The target is an HTH gntR-type domain-containing protein, with the sequence: MELIISNSSSKPIYEQITSQIKAQIIAGQLAEGEQLPSIRALANSLRVSAITTKRAYADLESQGFIETVQGKGSFVAGGNKELIREEHLREIEGHLSRAVEAGRDLGLEPAELREMLDLLLDQDE

The starting design is a 65-residue minibinder: SDIRRRARAAEEYYDKFEYYHEIGDYEKENKYLDEFLEEAGLDLSDFEDPQDLLNYMAALIALLQ

The two are predicted to dock like this:
Amino acid sequence: MELIISNSSSKPIYEQITSQIKAQIIAGQLAEGEQLPSIRALANSLRVSAITTKRAYADLESQGFIETVQGKGSFVAGGNKELIREEHLREIEGHLSRAVEAGRDLGLEPAELREMLDLLLDQDE
Amino acid sequence: SDIRRRARAAEEYYDKFEYYHEIGDYEKENKYLDEFLEEAGLDLSDFEDPQDLLNYMAALIALLQ
């Protein structure tokens, strides 16, 4: 598991950790049941506070991406299919929102945006 | 007096943890967090939410005062 933390980013460090682990789970780079590093091991390797790392793991667990087994560690949660789908749907909605904003800036009618979407869907790509 | 010695050690570790957290020295922050947890007989895994850990640490220190 490779994480890249930037102190110059506008995102808090714990959000940088959660988003990158989540992305690796969604991409299949971290498999169901795979064990994550311990909080202390990850905090040490990233040169960040153990409290920050624990917050990131707590957030991932709250969102259902990982499970913590007392005395054994943290693992990629099973049955993530619905959560992965929900994350992808949120990404699609984000792209659509940006397209709607751009269309408004150009004065496009909603029907024009719908036609553009229909053409894209018909291309099979 | 063993209890008082351990209480003073825990309080010292907590003060150092807070100081190094404030100045951004993550290595020393983590060191004194670990020393506090060891003295208090706690572990990071005893808490799901790090805010619960921080609240518990503050409550323990308040009781020692």
């Amino acid at each position: 598991m490779e994480l890249i933390i930037s102190n110059s980013s506008s995102k808090p460090i714990y959000e940088q950790i959660t988003s990158q682990i989540k992305a690796q789970i969604i991409a299949g780079q971290l498999a169901e049941g795979e064990q994550l590093p311990s909080i202390r091991a990850l905090a040490n390797s990233l040169r960040v506070s153990a409290i920050t790392t624990k917050r990131a793991y707590a957030d991932l667990e709250s969102q259902g991406f990982i499970e913590t087994v007392q005395g054994k560690g943290s693992f990629v949660a099973g049955g993530n299919k619905e959560l992965i789908r929900e994350e992808h749907l949120r990404e699609i909605e984000g792209h659509l929102s940006r397209a709607v904003e751009a269309g408004r800036d150009l004065g496009l009618e909603p029907a024009e945006l719908r036609e553009m979407l229909d053409l894209l869907l018909d291309q099979d790509e | 007096s063993d209890i008082r010695r351990r209480a003073r050690a825990a309080e010292e570790y907590y003060d150092k943890f807070e100081y190094y957290h404030e100045i951004g020295d993550y290595e020393k922050e983590n060191k004194y967090l670990d020393e506090f947890l060891e003295e208090a007989g706690l572990d990071l895994s005893d808490f799901e939410d790090p805010q619960d850990l921080l609240n518990y640490m503050a409550a323990l220190i308040a009781l020692l005062q």

The site centres on target residues Arg47, Val48 and Ser49, in a loop, and Ala50, Ile51, Lys54 and Arg55, in the following helix. The binder meets the loop with Tyr26, Glu29 and Asn30, and surrounds the target's Ile51 with Phe17, Leu33 and Leu54. The connection between its second and third helices hydrogen-bonds to target Lys54. Every structure and binding outcome described here comes from computational prediction, not measurement. Each variant is compared with the parent sequence, the best design up to that point.

The first variant is L44I+E48K. Binder Leu44 rests against target Arg40 and Lys54, with a backbone hydrogen bond to the latter, while Glu48 only grazes target Lys54 and Ala58. The predicted result is an improvement, and both mutations are carried forward. Ile44 keeps the Lys54 interactions but exchanges Arg40 for target Ile39 and Ala50, and Lys48 stays peripheral. Binder Asp46 gains a hydrogen bond to target Gln70, and binder Pro50 replaces Leu54 against target Ile51. More hydrophobic packing may help, although neither mutation is tested alone.

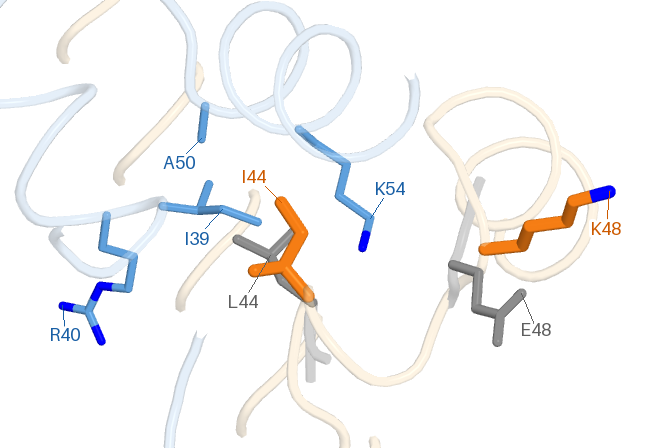
L44I+E48K beside target Ile39, Arg40, Ala50 and Lys54, with old side chains in gray, new ones in orange and target residues in blue. Only one of the repeated predictions is pictured each time, with dashes for its possible hydrogen bonds; only those that persist from model to model count as bonds in the text.

E29I+L33R alters the binder's second helix, where Glu29 hydrogen-bonds to target Ser49 and Leu33 lies against target Ile51. Under these mutations, predicted affinity falls sharply. No reliable complex emerges, but isoleucine cannot supply the side-chain hydrogen bond and arginine brings charge to a hydrophobic contact, so either could be responsible.

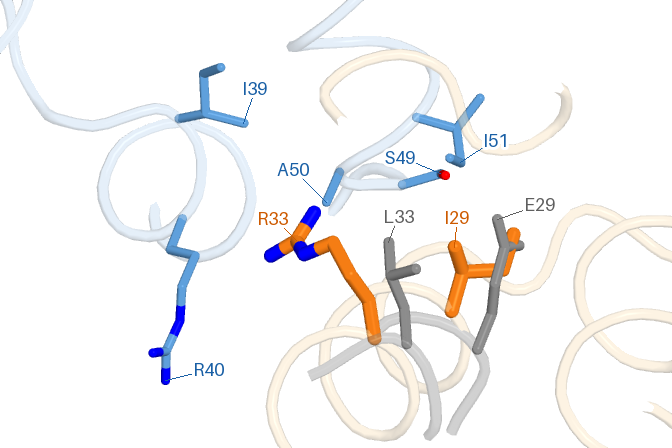
E29I+L33R superposed on the parent's pose, near target Ser49, Ala50 and Ile51.

F47E replaces a binder loop residue whose backbone hydrogen-bonds to target Lys54. In this variant, modelled recognition of the target is much poorer, and the binder's placement is uncertain. Since glutamate has the same backbone, the ring may serve to hold the loop in shape.

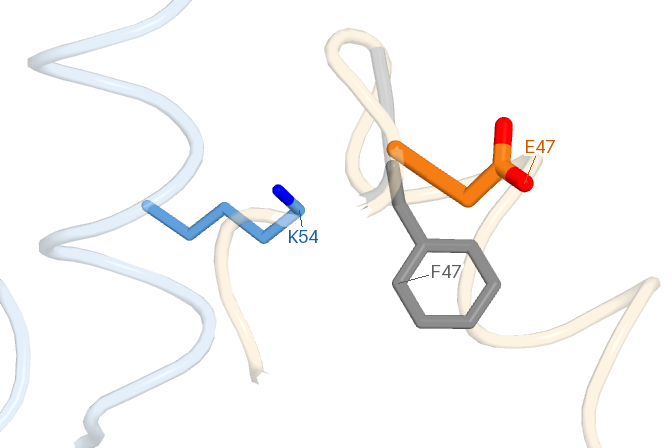
F47E beside target Lys54.

S45D changes a binder loop serine that lightly touches target Lys54 and Thr68. In the calculations it appears to boost binding, and it joins the parent sequence. Asp45 settles against Thr68, on a target strand, while binder Ile44 loses contact with target Ala50. The closer fit may explain the gain, perhaps aided by negative charge near Lys54, although no salt bridge is seen.

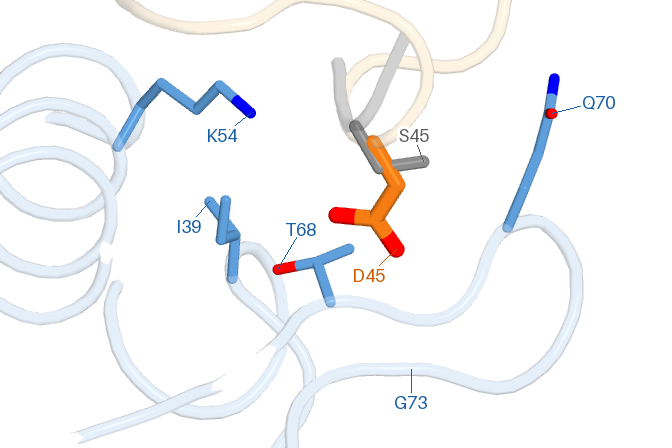
S45D among target Ile39, Lys54, Thr68, Gln70 and Gly73.

D45P puts proline in place of that aspartate against target Thr68. The computed verdict is a large loss, with no dependable binding geometry. Proline removes the charge and restricts the backbone, and either change might unsettle the loop.

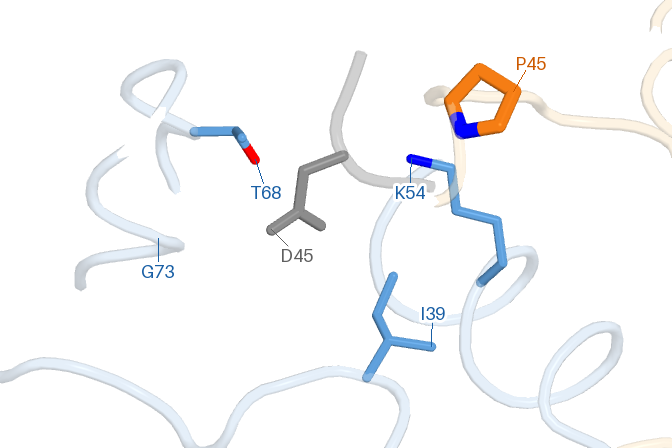
D45P superposed on the parent's pose, near target Lys54 and Thr68.

E11A+D45S changes binder Glu11, which has no stable target contact, and returns the residue facing target Thr68 to serine. If both are applied, binding is expected to drop steeply. Ser45 loses Thr68 and only brushes target Lys54, Ala11 stays out of the interface, and binder Ile44 regains target Ala50. This fits a preference for aspartate at position 45, though E11A may contribute indirectly.

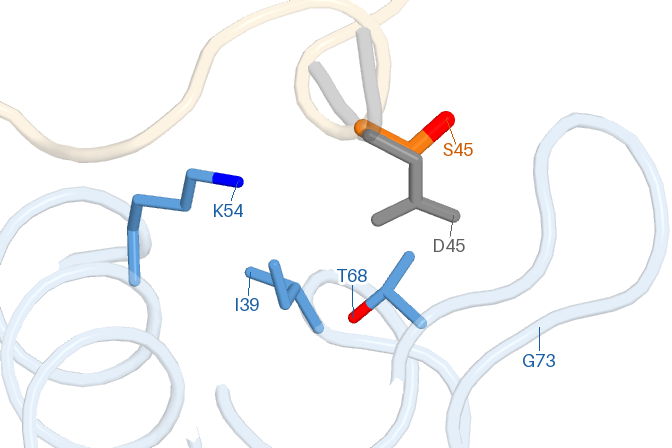
D45S beside target Ile39, Lys54, Thr68 and Gly73.

I44D replaces the binder isoleucine lying against target Ile39 and Lys54. The prediction is a major setback. Asp44 keeps the backbone hydrogen bond to Lys54 and forms a salt bridge with target Arg40, and binder Leu54 returns to target Ile51, but the packing at position 44 disappears. An ion pair apparently cannot compensate for that nonpolar contact.

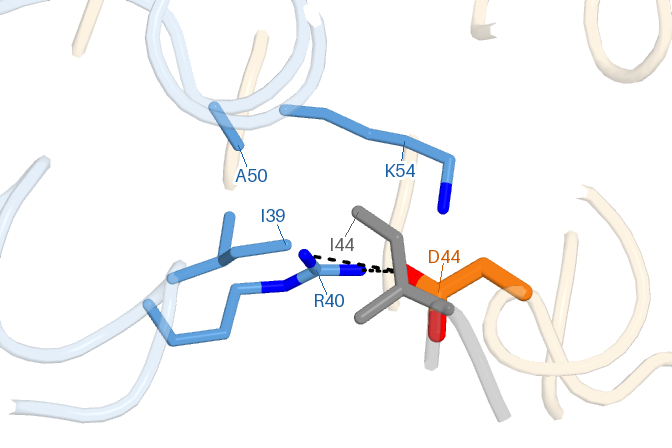
I44D among target Ile39, Arg40, Ala50 and Lys54.

D45W+D46Q+K48I+D49W rewrites much of the binder loop. Asp45 contacts target Thr68, Asp46 hydrogen-bonds to target Gln70, and Lys48 and Asp49 skim target Lys54 and Ala58. Computed affinity goes down greatly, and the complex is poorly defined. Removing three acidic groups beside a basic surface while adding bulky side chains is a plausible cause.

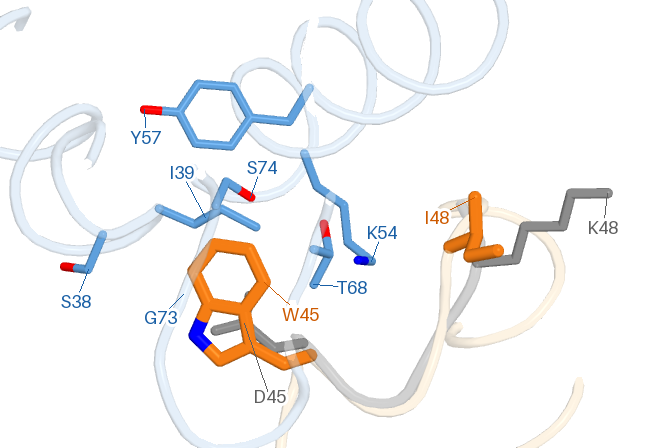
D45W and K48I near target Ile39, Lys54, Tyr57 and Thr68.

F17V+Y26W+P50D+L53V spans all three binder helices. Phe17 contacts target Ile51, which Leu53 just reaches; Tyr26 lies along target Arg47 and Val48; and Pro50 meets target Ile51, Lys54 and Arg55. Predicted recognition is far poorer. Without a trustworthy pose, reduced hydrophobic cover for Ile51 is only one possible explanation.

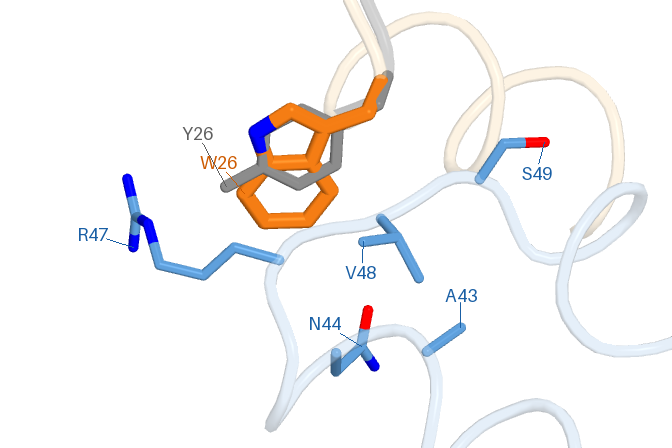
Y26W beside target Ala43, Asn44, Arg47, Val48 and Ser49.

F17M+Y26M+D46N+F47W again changes the binder rings facing target Ile51, Arg47 and Val48, along with the loop residues bonded to target Gln70 and Lys54. In the model, this combination appears to compromise binding severely. No clear arrangement results, which suggests that shape or charge matters at one or more of these positions.

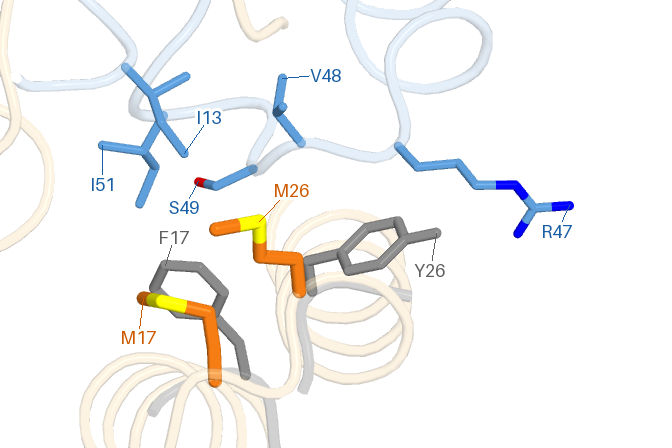
Y26M and F17M near target Arg47, Val48, Ser49 and Ile51.

K48R+L54D alters two marginal contacts, binder Lys48 near target Lys54 and Ala58, and binder Leu54 near target Ile51. The predicted effect on binding is a heavy loss, and the binder cannot be placed reliably. The lysine exchange is conservative, whereas aspartate could destabilize the third helix or sit poorly near Ile51, but their effects are not separated.

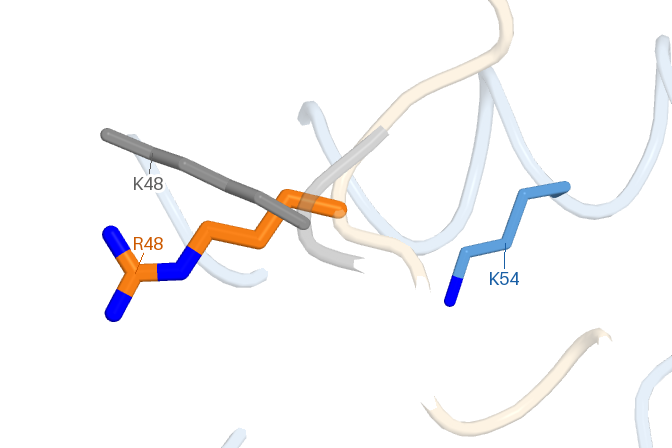
K48R beside target Lys54.

E29Q converts the binder glutamate that hydrogen-bonds to target Ser49 into its neutral amide. With this mutation, binding is expected to go down. Gln29 loses the bond and makes only glancing contact with target Ser49 and Ile51, although binder Tyr26 now rests on Ser49. The carboxylate is probably the better acceptor for this serine.

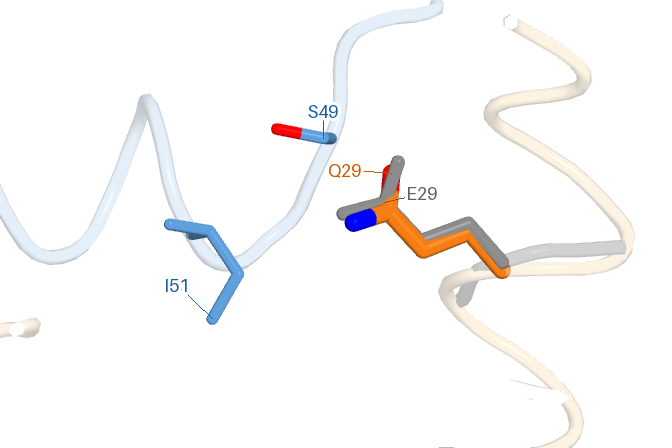
E29Q beside target Ser49 and Ile51.

P50R replaces the proline in the binder's third helix that fits against target Ile51, Lys54 and Arg55. The computed outcome is a severe setback, leaving no credible pose. A long cationic side chain would probably crowd this close contact and repel the two basic residues.

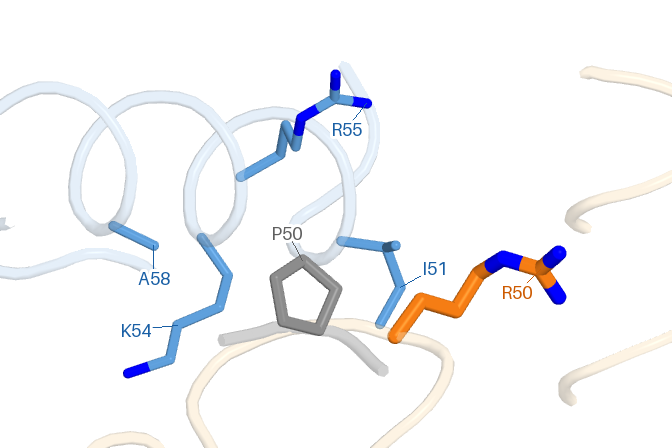
P50R superposed on the parent's pose, near target Ile51, Lys54, Arg55 and Ala58.

E18M+H21R+I61V+L63A changes four residues in the binder's first and third helices, none in persistent contact with the target. Predicted affinity goes up, and all four mutations enter the parent sequence. Of these residues, only Arg21 reaches the target, lying against Ile51 as binder Leu33 loses its packing there. Arginine's aliphatic stem may cover the isoleucine well, but the other mutations could act through the binder's fold.

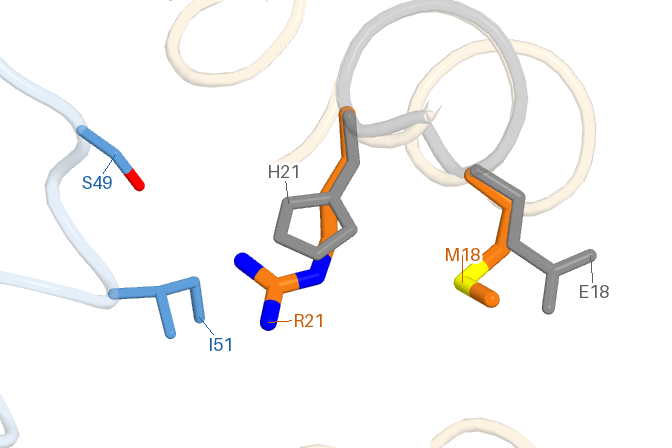
H21R and E18M with target Ser49 and Ile51.

I23K changes another binder residue of the first helix with no lasting target contact. Modelled recognition is about the same, and the parent sequence keeps Ile23. Lys23 also stays clear of the target, which probably explains the tolerance.

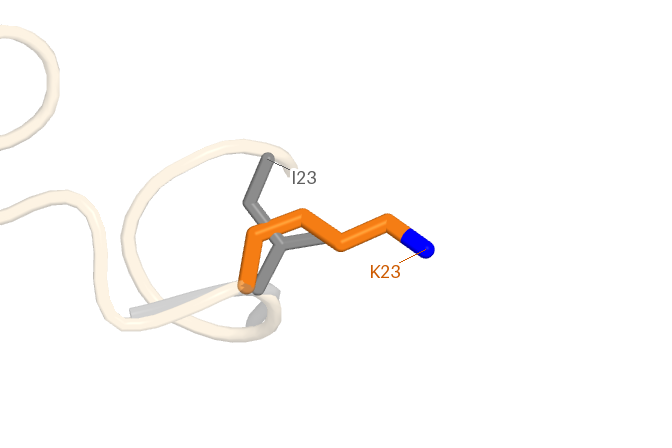
I23K, with no target residue close enough to be drawn.

R21Y+L33V replaces the binder arginine on target Ile51 and shortens Leu33, now at the fringe of target Ala50 and Ile51. In the prediction, the pair appears to weaken binding greatly. Neither new residue holds a target contact, although binder Pro50 picks up packing against Ile51. Lost cover from positions 21 and 33 is a likely cause, with the share of each unknown.

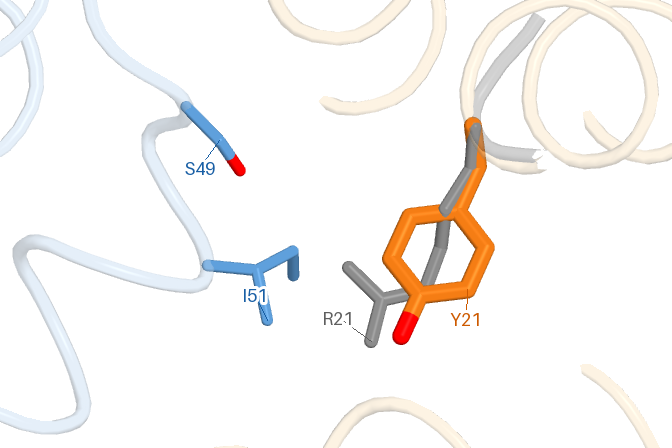
R21Y with target Ser49 and Ile51.

I44Q+D46Q+D49Y+P50F changes the binder loop and the adjoining helix. Ile44 contacts target Ile39 and Lys54, Asp46 bonds to target Gln70, Asp49 grazes target Lys54 and Ala58, and Pro50 meets target Lys54 and Arg55. The computed verdict is a large loss, without a well-defined complex. It is consistent with the earlier results at positions 44 and 50, but singles out no mutation.

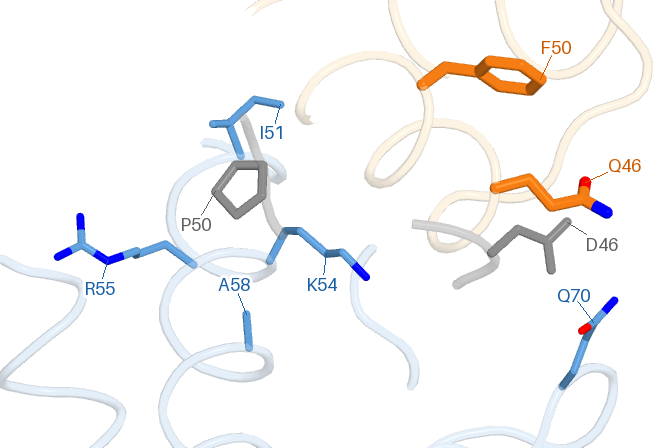
P50F and D46Q superposed on the parent's pose, near target Ile51, Lys54, Arg55 and Gln70.

F17W+Y26K+D45F+L54M alters binder Phe17 and the more peripheral Leu54 at target Ile51, Tyr26 at target Arg47 and Val48, and Asp45 at target Thr68. If these mutations are applied, binding is expected to fall sharply. The geometry is unresolved, so repulsion between Lys26 and target Arg47, or loss of the loop's aspartate, remains conjecture.

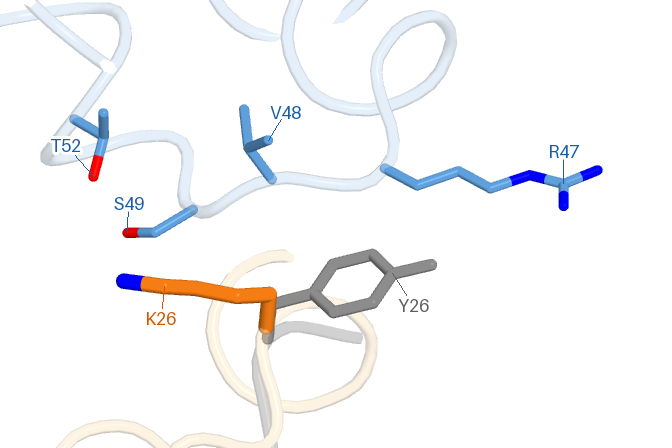
Y26K superposed on the parent's pose, near target Arg47, Val48, Ser49 and Thr52.

The best design carries E18M+H21R+L44I+S45D+E48K+I61V+L63A. It has a confidently modelled interface and is predicted to bind far better than the starting design.

Its sequence is: SDIRRRARAAEEYYDKFMYYREIGDYEKENKYLDEFLEEAGLDIDDFKDPQDLLNYMAALVAALQ

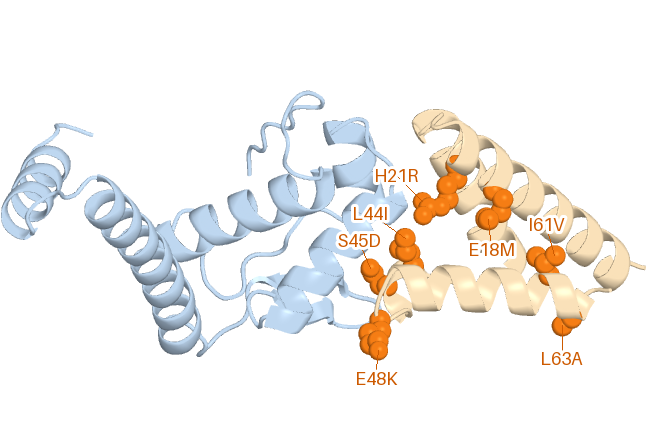
The whole final complex, with the target in pale blue, the binder in pale orange and side chains that differ from the start as orange spheres.

Against this target, the predictions favor a binder loop that presents the backbone of positions 44 and 47 to target Lys54. They prefer a nonpolar residue at 44, here isoleucine against target Ile39, aspartate at 45 against target Thr68, and phenylalanine over glutamate at 47. Binder Asp46 adds a hydrogen bond to target Gln70, though it is never varied alone, and compact Pro50 suits the surface of target Lys54 and Arg55.

On the helical face, the predictions favor a carboxylate at binder position 29 for target Ser49. Binder Phe17 and Arg21 cover target Ile51, and Tyr26 lies along target Arg47 and Val48, although the evidence for these three comes from combined mutations. Binder Asn30, never mutated, hydrogen-bonds to the backbone of target Val48 and Ala50. The changes to avoid, as modelled, are acidic residues at 44 or 47, proline at 45, arginine at 50, neutralization of Glu29, and replacement of several established contacts at once.